# Side-chain swaps in an antibody Fv against a bacterial GIY-YIG domain-containing protein

Target, a bacterial GIY-YIG domain-containing protein: MNYIYILFSNKDKRTYVGSTTDLNRRLSEHQTGKVKATKYRRPLILIYYEKYVSLKEARKREKYLKSSAGRKFIKKNNIVKYNGE

Starting Fv, numbered sequentially along each chain: VH: EVQLVESGGGLVQPGGSLRLSCAASGFTFSDYYMNWVRQAPGKGLEWVGEIYLSENSYTTHYAESVKGRFTISRDDSKNSLYLQMNSLKTEDTAVYYCARSSPYLLGRDNPELGLAPWGQGTTVTVSS VL: DIVMTQTPLSLSVTPGQPASISCKSSQSLNLFNGYILLNWVLQKPGQSPQRLIYEASNRASGVPDRFSGSGSGTDFTLKISRVEAEDVGVYYCMQFLGLPTFGQGTKLEIK

Folding the sequences together gives this model.
Amino acid sequence: MNYIYILFSNKDKRTYVGSTTDLNRRLSEHQTGKVKATKYRRPLILIYYEKYVSLKEARKREKYLKSSAGRKFIKKNNIVKYNGE
Amino acid sequence: EVQLVESGGGLVQPGGSLRLSCAASGFTFSDYYMNWVRQAPGKGLEWVGEIYLSENSYTTHYAESVKGRFTISRDDSKNSLYLQMNSLKTEDTAVYYCARSSPYLLGRDNPELGLAPWGQGTTVTVSS
Amino acid sequence: DIVMTQTPLSLSVTPGQPASISCKSSQSLNLFNGYILLNWVLQKPGQSPQRLIYEASNRASGVPDRFSGSGSGTDFTLKISRVEAEDVGVYYCMQFLGLPTFGQGTKLEIK
């Protein structure tokens, strides 16, 4: 199983898109400061994830969500529930 | 009133094919994942498969028991979900339900998590 | 695949008495942020399945407060504080951390 996930940073109010085969382990690594890209962006909240059996489909989706079109999708679908807007 | 109505069930011989439909109303169909779940006579529920959204390239996933034989599709312009069943086996005899699910939007007060609602079901009988 | 195991598979209860159904998963269903990817589904006789409990403990709309869910990790429980005649049916736990899978079901009957 390939997971595509979105974290929201309460520090900078921006999102982070990542992928993993072990969602709980990877989330723990983010929360404990073991991921260089997000270490100084904590606290982080998991706000969205998707499941893909195919690695090809997961990589395609990850690319999309990291793009400017993907950021518009996140905002349009009110995925950032934490903001209450 | 969110509604899902399955149709296309019937009697078919082993090795045959059948196409099921699910008509959706009362919600924005194109915003939701759709699922097929079946129940063999006197047995429990078995998830059959799912289909994602156009923005996910309509990605599908299947239970191992049906992979390679069943194909899920959707037509968002007709608010319709389909299940194409090929190479049918007697073990495929069941009531087939369609069920809505949302993309996993993690947040407080998300009452759309999981499979809800469910249709009334359509019966498929695979018998010689 | 994540295997879901229910006990008991059948339960006969005197009206007004409590009932308890156990569900165990082959993997933890917890997400680190505290989300629990386990639901309970009820199928009443002659009816389609309906969602009863979501995220292990939250009642779906219209579900009476005599129903409660609890548990985390791999161990989950559905309780009915006072069983009524309308509660008859088959109860399933299901997970959606991986590809969805159901428990075998627990048939609740009135004694």

All structures and binding effects here are computed rather than measured, and may be mistaken.

## Step 1: VL Phe33 and Val97

Phenylalanine in place of VL Asn33, with valine in place of VL Leu97, reduces predicted binding. The ring extends beyond target Leu46 to a largely hydrophobic patch including Leu7, Leu27 and Leu44. Valine keeps the backbone hydrogen bond to target Tyr3 but loses leucine's packing there. Either swap could be responsible.

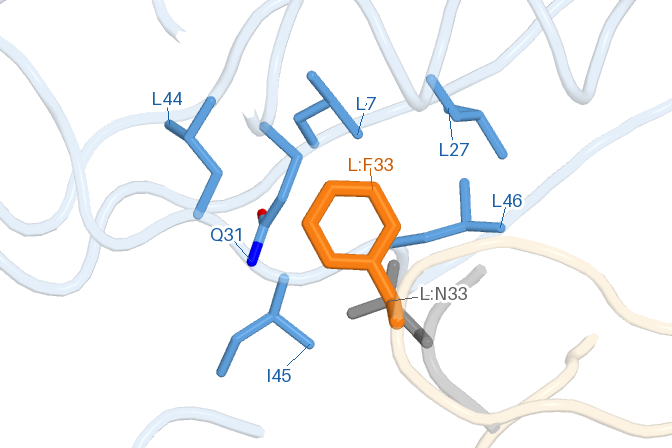
Phenylalanine (orange) in place of VL Asn33 (gray), with target Leu7, Leu27, Gln31 and Leu46 (blue). These views use one predicted model apiece and draw its polar contacts as dashes; the text follows the consensus of the predictions, so the two can differ.

## Step 2: VL Ser31 and Ile33

With serine in place of VL Leu31 and isoleucine in place of VL Asn33, the modelled interaction gets weaker. Serine lies against target Asn24, giving up leucine's contacts with Leu23 and Tyr49. That lost hydrophobic cover may outweigh isoleucine's added contact with target Leu27.

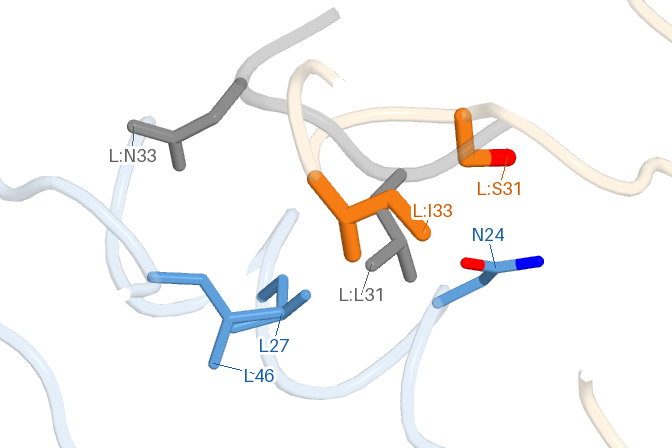
Serine and isoleucine in place of VL Leu31 and Asn33, old binder overlaid on the new pose, with target Asn24, Leu27 and Leu46.

## Step 3: VL Tyr31 and Val99

Tyrosine in place of VL Leu31 and valine in place of VL Leu99 are predicted to destabilize the complex greatly. The leucines cover target Leu23 and Tyr49, and Met1 and Val53, respectively. Tyrosine may be too bulky or valine too short, but the variant cannot be reliably placed on the target.

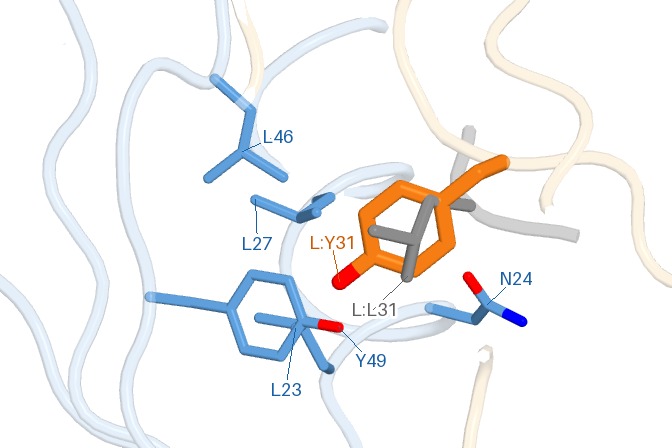
Tyrosine in place of VL Leu31, with target Leu23, Leu46 and Tyr49.

## Step 4: VH Asn33 and Glu107, VL Lys32 and Ala37

This step puts asparagine in place of VH Tyr33, glutamate in place of VH Gly107, lysine in place of VL Phe32 and alanine in place of VL Leu37. Predicted binding falls sharply, and the binding geometry becomes uncertain. The original VH residues make little contact, whereas VL Phe32 rests on target Leu27, Ser28 and Gln31, and VL Leu37 on target Tyr49. Removing that packing is one possible cause.

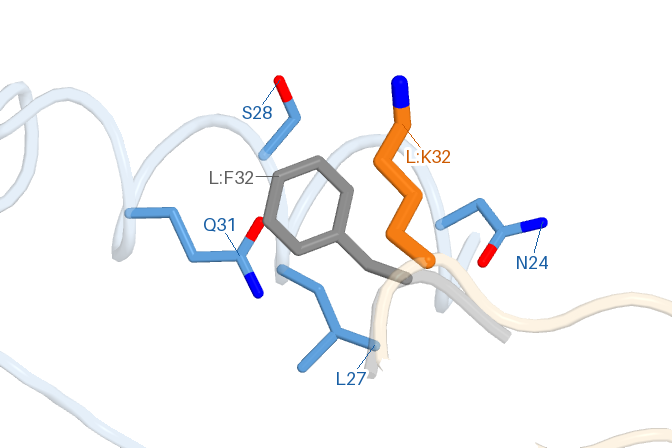
Lysine in place of VL Phe32, with target Leu27, Ser28 and Gln31.

## Step 5: VH Gln56 and Thr105

Glutamine in place of VH Asn56 and threonine in place of VH Leu105 make the modelled interaction much stronger. Both enter the parent sequence. The longer amide keeps the hydrogen bond to target Glu50 and adds packing there, but drops the bond to Tyr52. Threonine only grazes target Tyr48 and Ile79, where leucine sits closely. These contacts do not explain so large a gain.

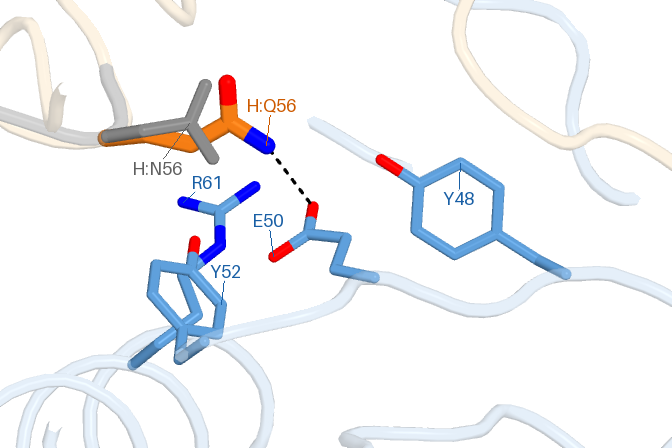
Glutamine in place of VH Asn56, with target Glu50, Tyr52 and Arg61.

## Step 6: VH Phe105 and VL Gln33

Phenylalanine in place of VH Thr105 and glutamine in place of VL Asn33 improve predicted binding, and both are kept. The ring settles against target Tyr48, Asn77 and Ile79, plausibly burying surface that threonine leaves open. Glutamine trades a hydrogen bond with target Gln31 for one to the Leu46 backbone, and lies along Ile45 and Leu46. VH Gly107 and Arg108 also gain bonds to the target backbone at Ile47 and Asn77, respectively.

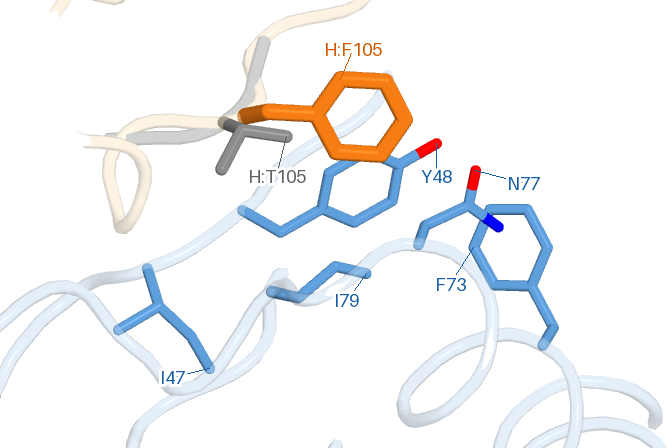
Phenylalanine in place of VH Thr105, with target Tyr48, Asn77 and Ile79.

## Step 7: VL Lys37 and Leu96

With lysine in place of VL Leu37 and leucine in place of VL Phe96, predicted binding is essentially unchanged, so the parent sequence stands. Either residue at VL 37 merely brushes target Tyr49. VL 96 bonds to target Lys51 through its backbone, which probably explains its tolerance.

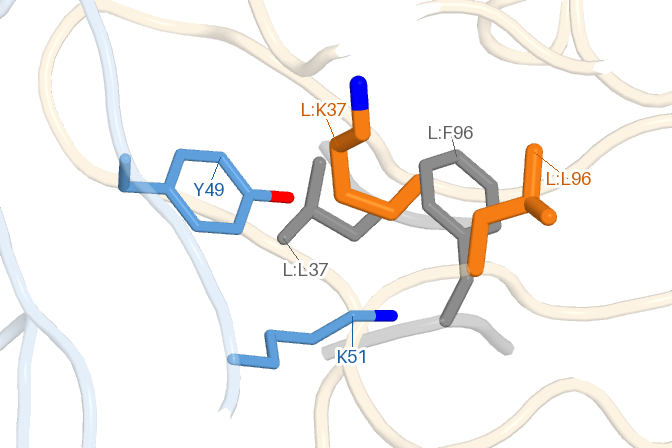
Lysine and leucine in place of VL Leu37 and Phe96, with target Tyr49 and Lys51.

## Step 8: VH Lys56 and Tyr59

Lysine in place of VH Gln56 and tyrosine in place of VH Thr59 leave the modelled interaction about as strong, and neither is kept. Lysine forms a salt bridge with target Glu50 but approaches the like-charged Arg61. Tyrosine bonds to the target backbone at Val53 and Ser54, while VH His61 loses its hold on target Tyr52 and Val53. Gains and losses appear to cancel.

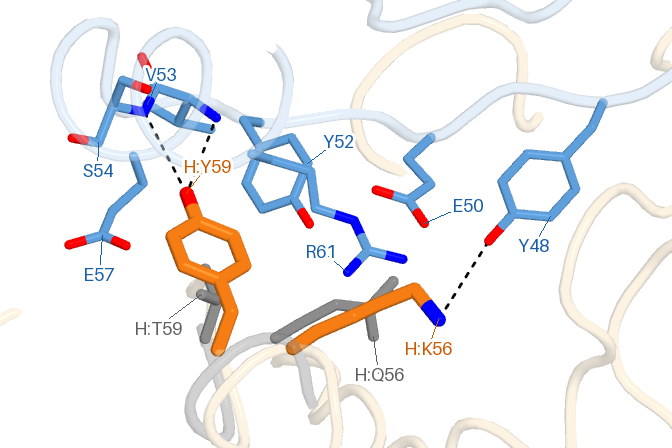
Lysine and tyrosine in place of VH Gln56 and Thr59, with target Glu50, Val53, Ser54 and Arg61.

## Step 9: VH Ala52 and VL Val32

Alanine in place of VH Tyr52 and valine in place of VL Phe32 hardly alter predicted binding, and the parent sequence stays. Alanine gives up contacts with target Lys51 and Tyr52. Valine retains target Leu27, loses Gln31 and gains a backbone bond to Asn24. Why the losses cost so little is unclear.

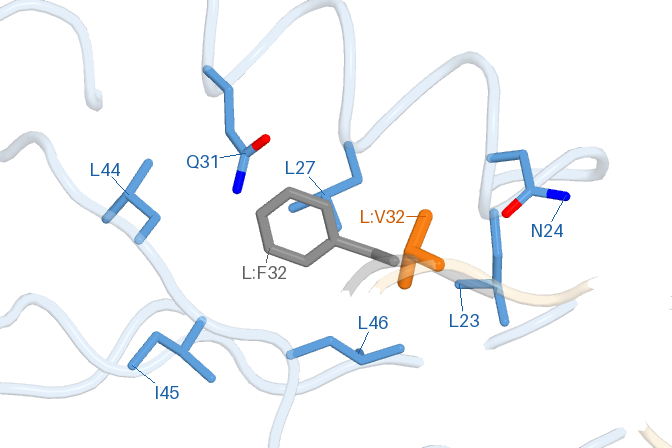
Valine in place of VL Phe32, with target Asn24, Leu27 and Gln31.

## Step 10: VL Ile31 and Leu35

Isoleucine in place of VL Leu31 and leucine in place of VL Tyr35 have little effect on predicted stability and are not retained. Isoleucine loses target Leu46 and Tyr49 but still covers Leu23, which may suffice. VL 35 gives up only a glancing contact with target Tyr82.

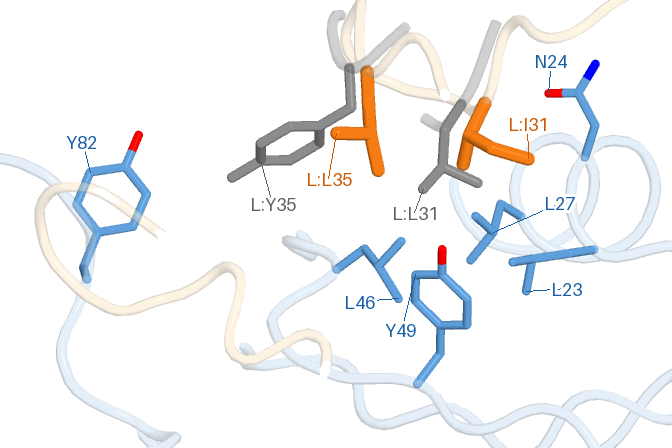
Isoleucine and leucine in place of VL Leu31 and Tyr35, with target Leu23, Tyr49 and Tyr82.

## Step 11: VH Ile107 and VL Phe33

Isoleucine in place of VH Gly107, with phenylalanine in place of VL Gln33, is predicted to destabilize the complex. Both add packing, but glycine's hydrogen bonds to the target backbone at Ile47 and Tyr82 disappear, as does glutamine's at Leu46. Although new bonds form elsewhere, a branched residue may disfavor the loop shape that glycine allows.

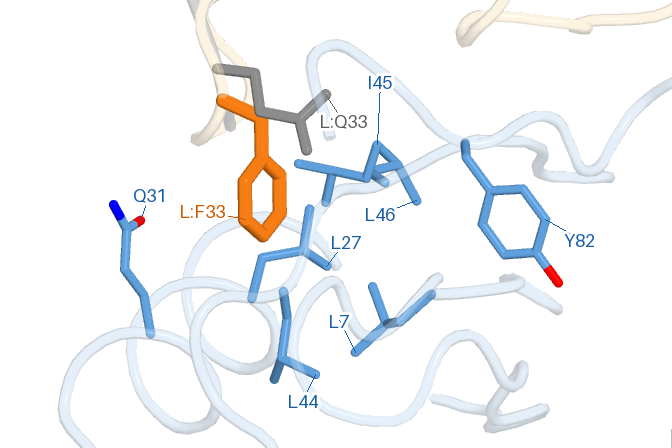
Phenylalanine in place of VL Gln33, with target Leu27, Ile45 and Leu46.

## Step 12: VH Leu105, Tyr108 and Glu109, VL Tyr32

VH takes leucine in place of Phe105, tyrosine in place of Arg108 and glutamate in place of Asp109, while VL takes tyrosine in place of Phe32. The modelled interaction weakens. Leucine meets target Tyr49 instead of Tyr48, Asn77 and Ile79, and arginine's bond to the Asn77 backbone gives way to packing against Lys81. These seem the likelier causes, since VH 109 is peripheral and VL Tyr32 preserves the ring's contacts.

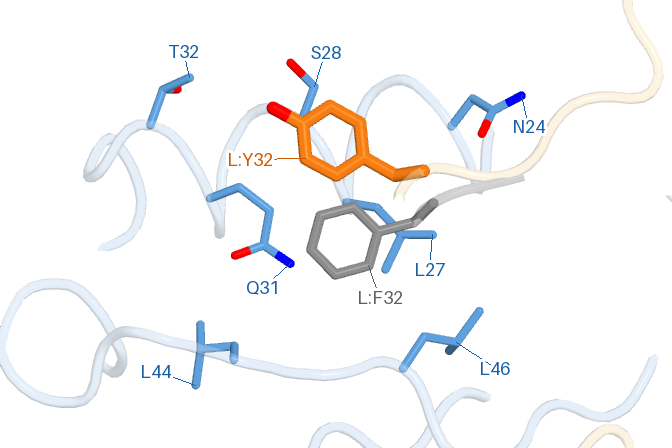
Tyrosine in place of VL Phe32, with target Asn24, Leu27 and Gln31.

## Step 13: VH Tyr56 and VL Asn31

With tyrosine in place of VH Gln56 and asparagine in place of VL Leu31, predicted binding is greatly reduced. No dependable structure emerges. Tyrosine might crowd glutamine's site by target Glu50 and Arg61, and polar asparagine may poorly replace leucine against target Leu23, Leu46 and Tyr49.

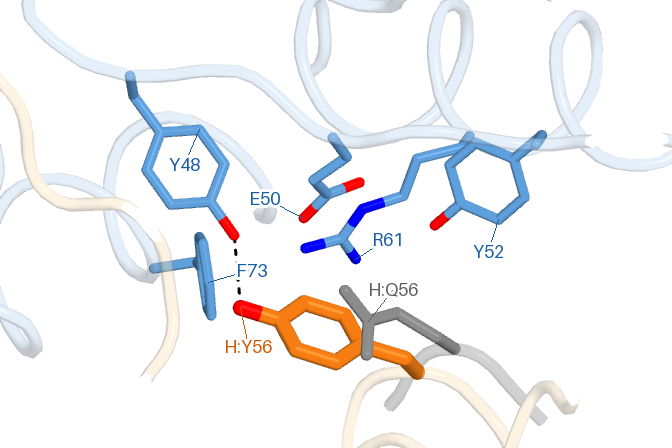
Tyrosine in place of VH Gln56, with target Glu50 and Arg61.

## Step 14: VH Asp55 and Ser104, VL Met97 and Ala98

The swaps are aspartate in place of VH Glu55, serine in place of VH Tyr104, methionine in place of VL Leu97 and alanine in place of VL Gly98. Together they are predicted to stabilize the complex, and all join the parent sequence. Aspartate exchanges contact with target Phe73 for a salt bridge and backbone bond to Arg61. Serine loses target Lys51 but hydrogen-bonds to Tyr49. The VL residues keep their backbone bonds to target Tyr3 and Lys51, though packing against Tyr3 goes. The charge pair may help, but no swap is tested alone.

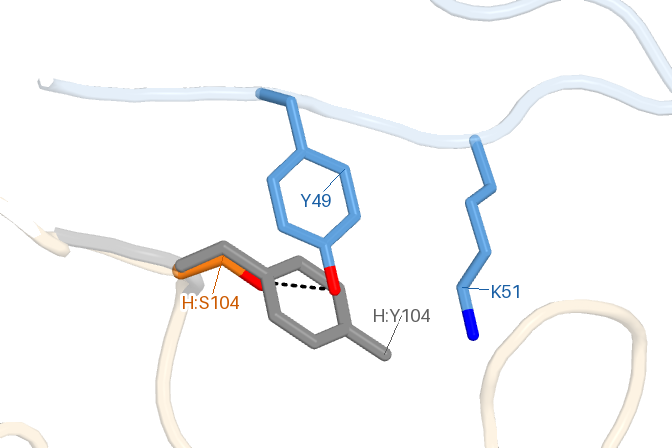
Serine in place of VH Tyr104, with target Tyr49 and Lys51.

## Step 15: VH Met52 and Leu104

Methionine in place of VH Tyr52 and leucine in place of VH Ser104 make the modelled interaction far weaker. Both still touch the target, but hydrogen bonds to its Lys51 backbone and Tyr49 vanish, along with that from VH Ser57 to target Lys60. Because alanine is tolerated at VH 52 in step 9, suspicion falls on the lost hydroxyl at VH 104, though methionine may also fit poorly.

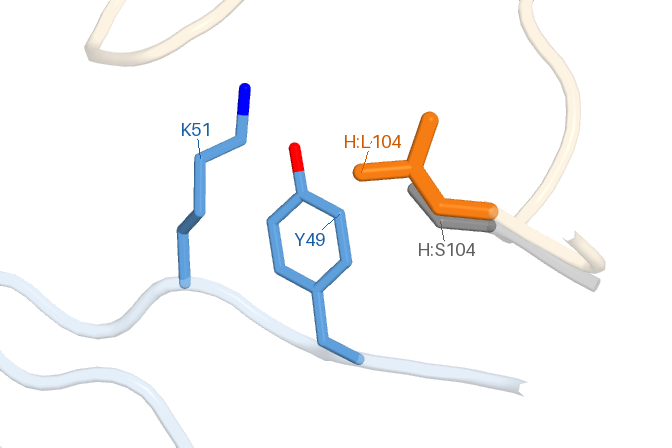
Leucine in place of VH Ser104, with target Tyr49 and Lys51.

## The resulting design and what the predictions favor

The best design, from step 14, has far better predicted binding than the start: VH: EVQLVESGGGLVQPGGSLRLSCAASGFTFSDYYMNWVRQAPGKGLEWVGEIYLSDQSYTTHYAESVKGRFTISRDDSKNSLYLQMNSLKTEDTAVYYCARSSPSFLGRDNPELGLAPWGQGTTVTVSS VL: DIVMTQTPLSLSVTPGQPASISCKSSQSLNLFQGYILLNWVLQKPGQSPQRLIYEASNRASGVPDRFSGSGSGTDFTLKISRVEAEDVGVYYCMQFMALPTFGQGTKLEIK

It carries VH Asp55, Gln56, Ser104 and Phe105, and VL Gln33, Met97 and Ala98.

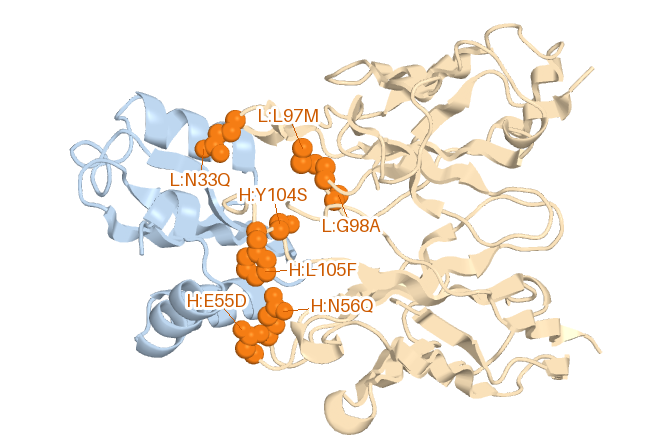
The final complex, with the target pale blue, the binder pale orange and side chains that differ from the start as orange spheres.

Since all swaps come in groups, individual preferences are inferred. In VH, the predictions favor an acid at 55 facing target Arg61, glutamine at 56 beside target Glu50, a hydroxyl at 104 by target Tyr49, and an aromatic ring at 105 over target Tyr48 and Ile79. They also favor keeping VH Leu106, Gly107 and Arg108, which bond to the target backbone.

In VL, they favor an aliphatic residue at 31 against target Leu23, a hydrophobic one at 32 against target Leu27, and glutamine at 33 reaching the target Leu46 backbone. VL 96 to 98 bond through their backbone and tolerate some variation.

Weaker predicted binding accompanies polar or aromatic residues at VL 31, lysine at VL 32, and hydrophobic replacements at VL 33, VH 104 or VH 107, so these are best avoided even where they add packing.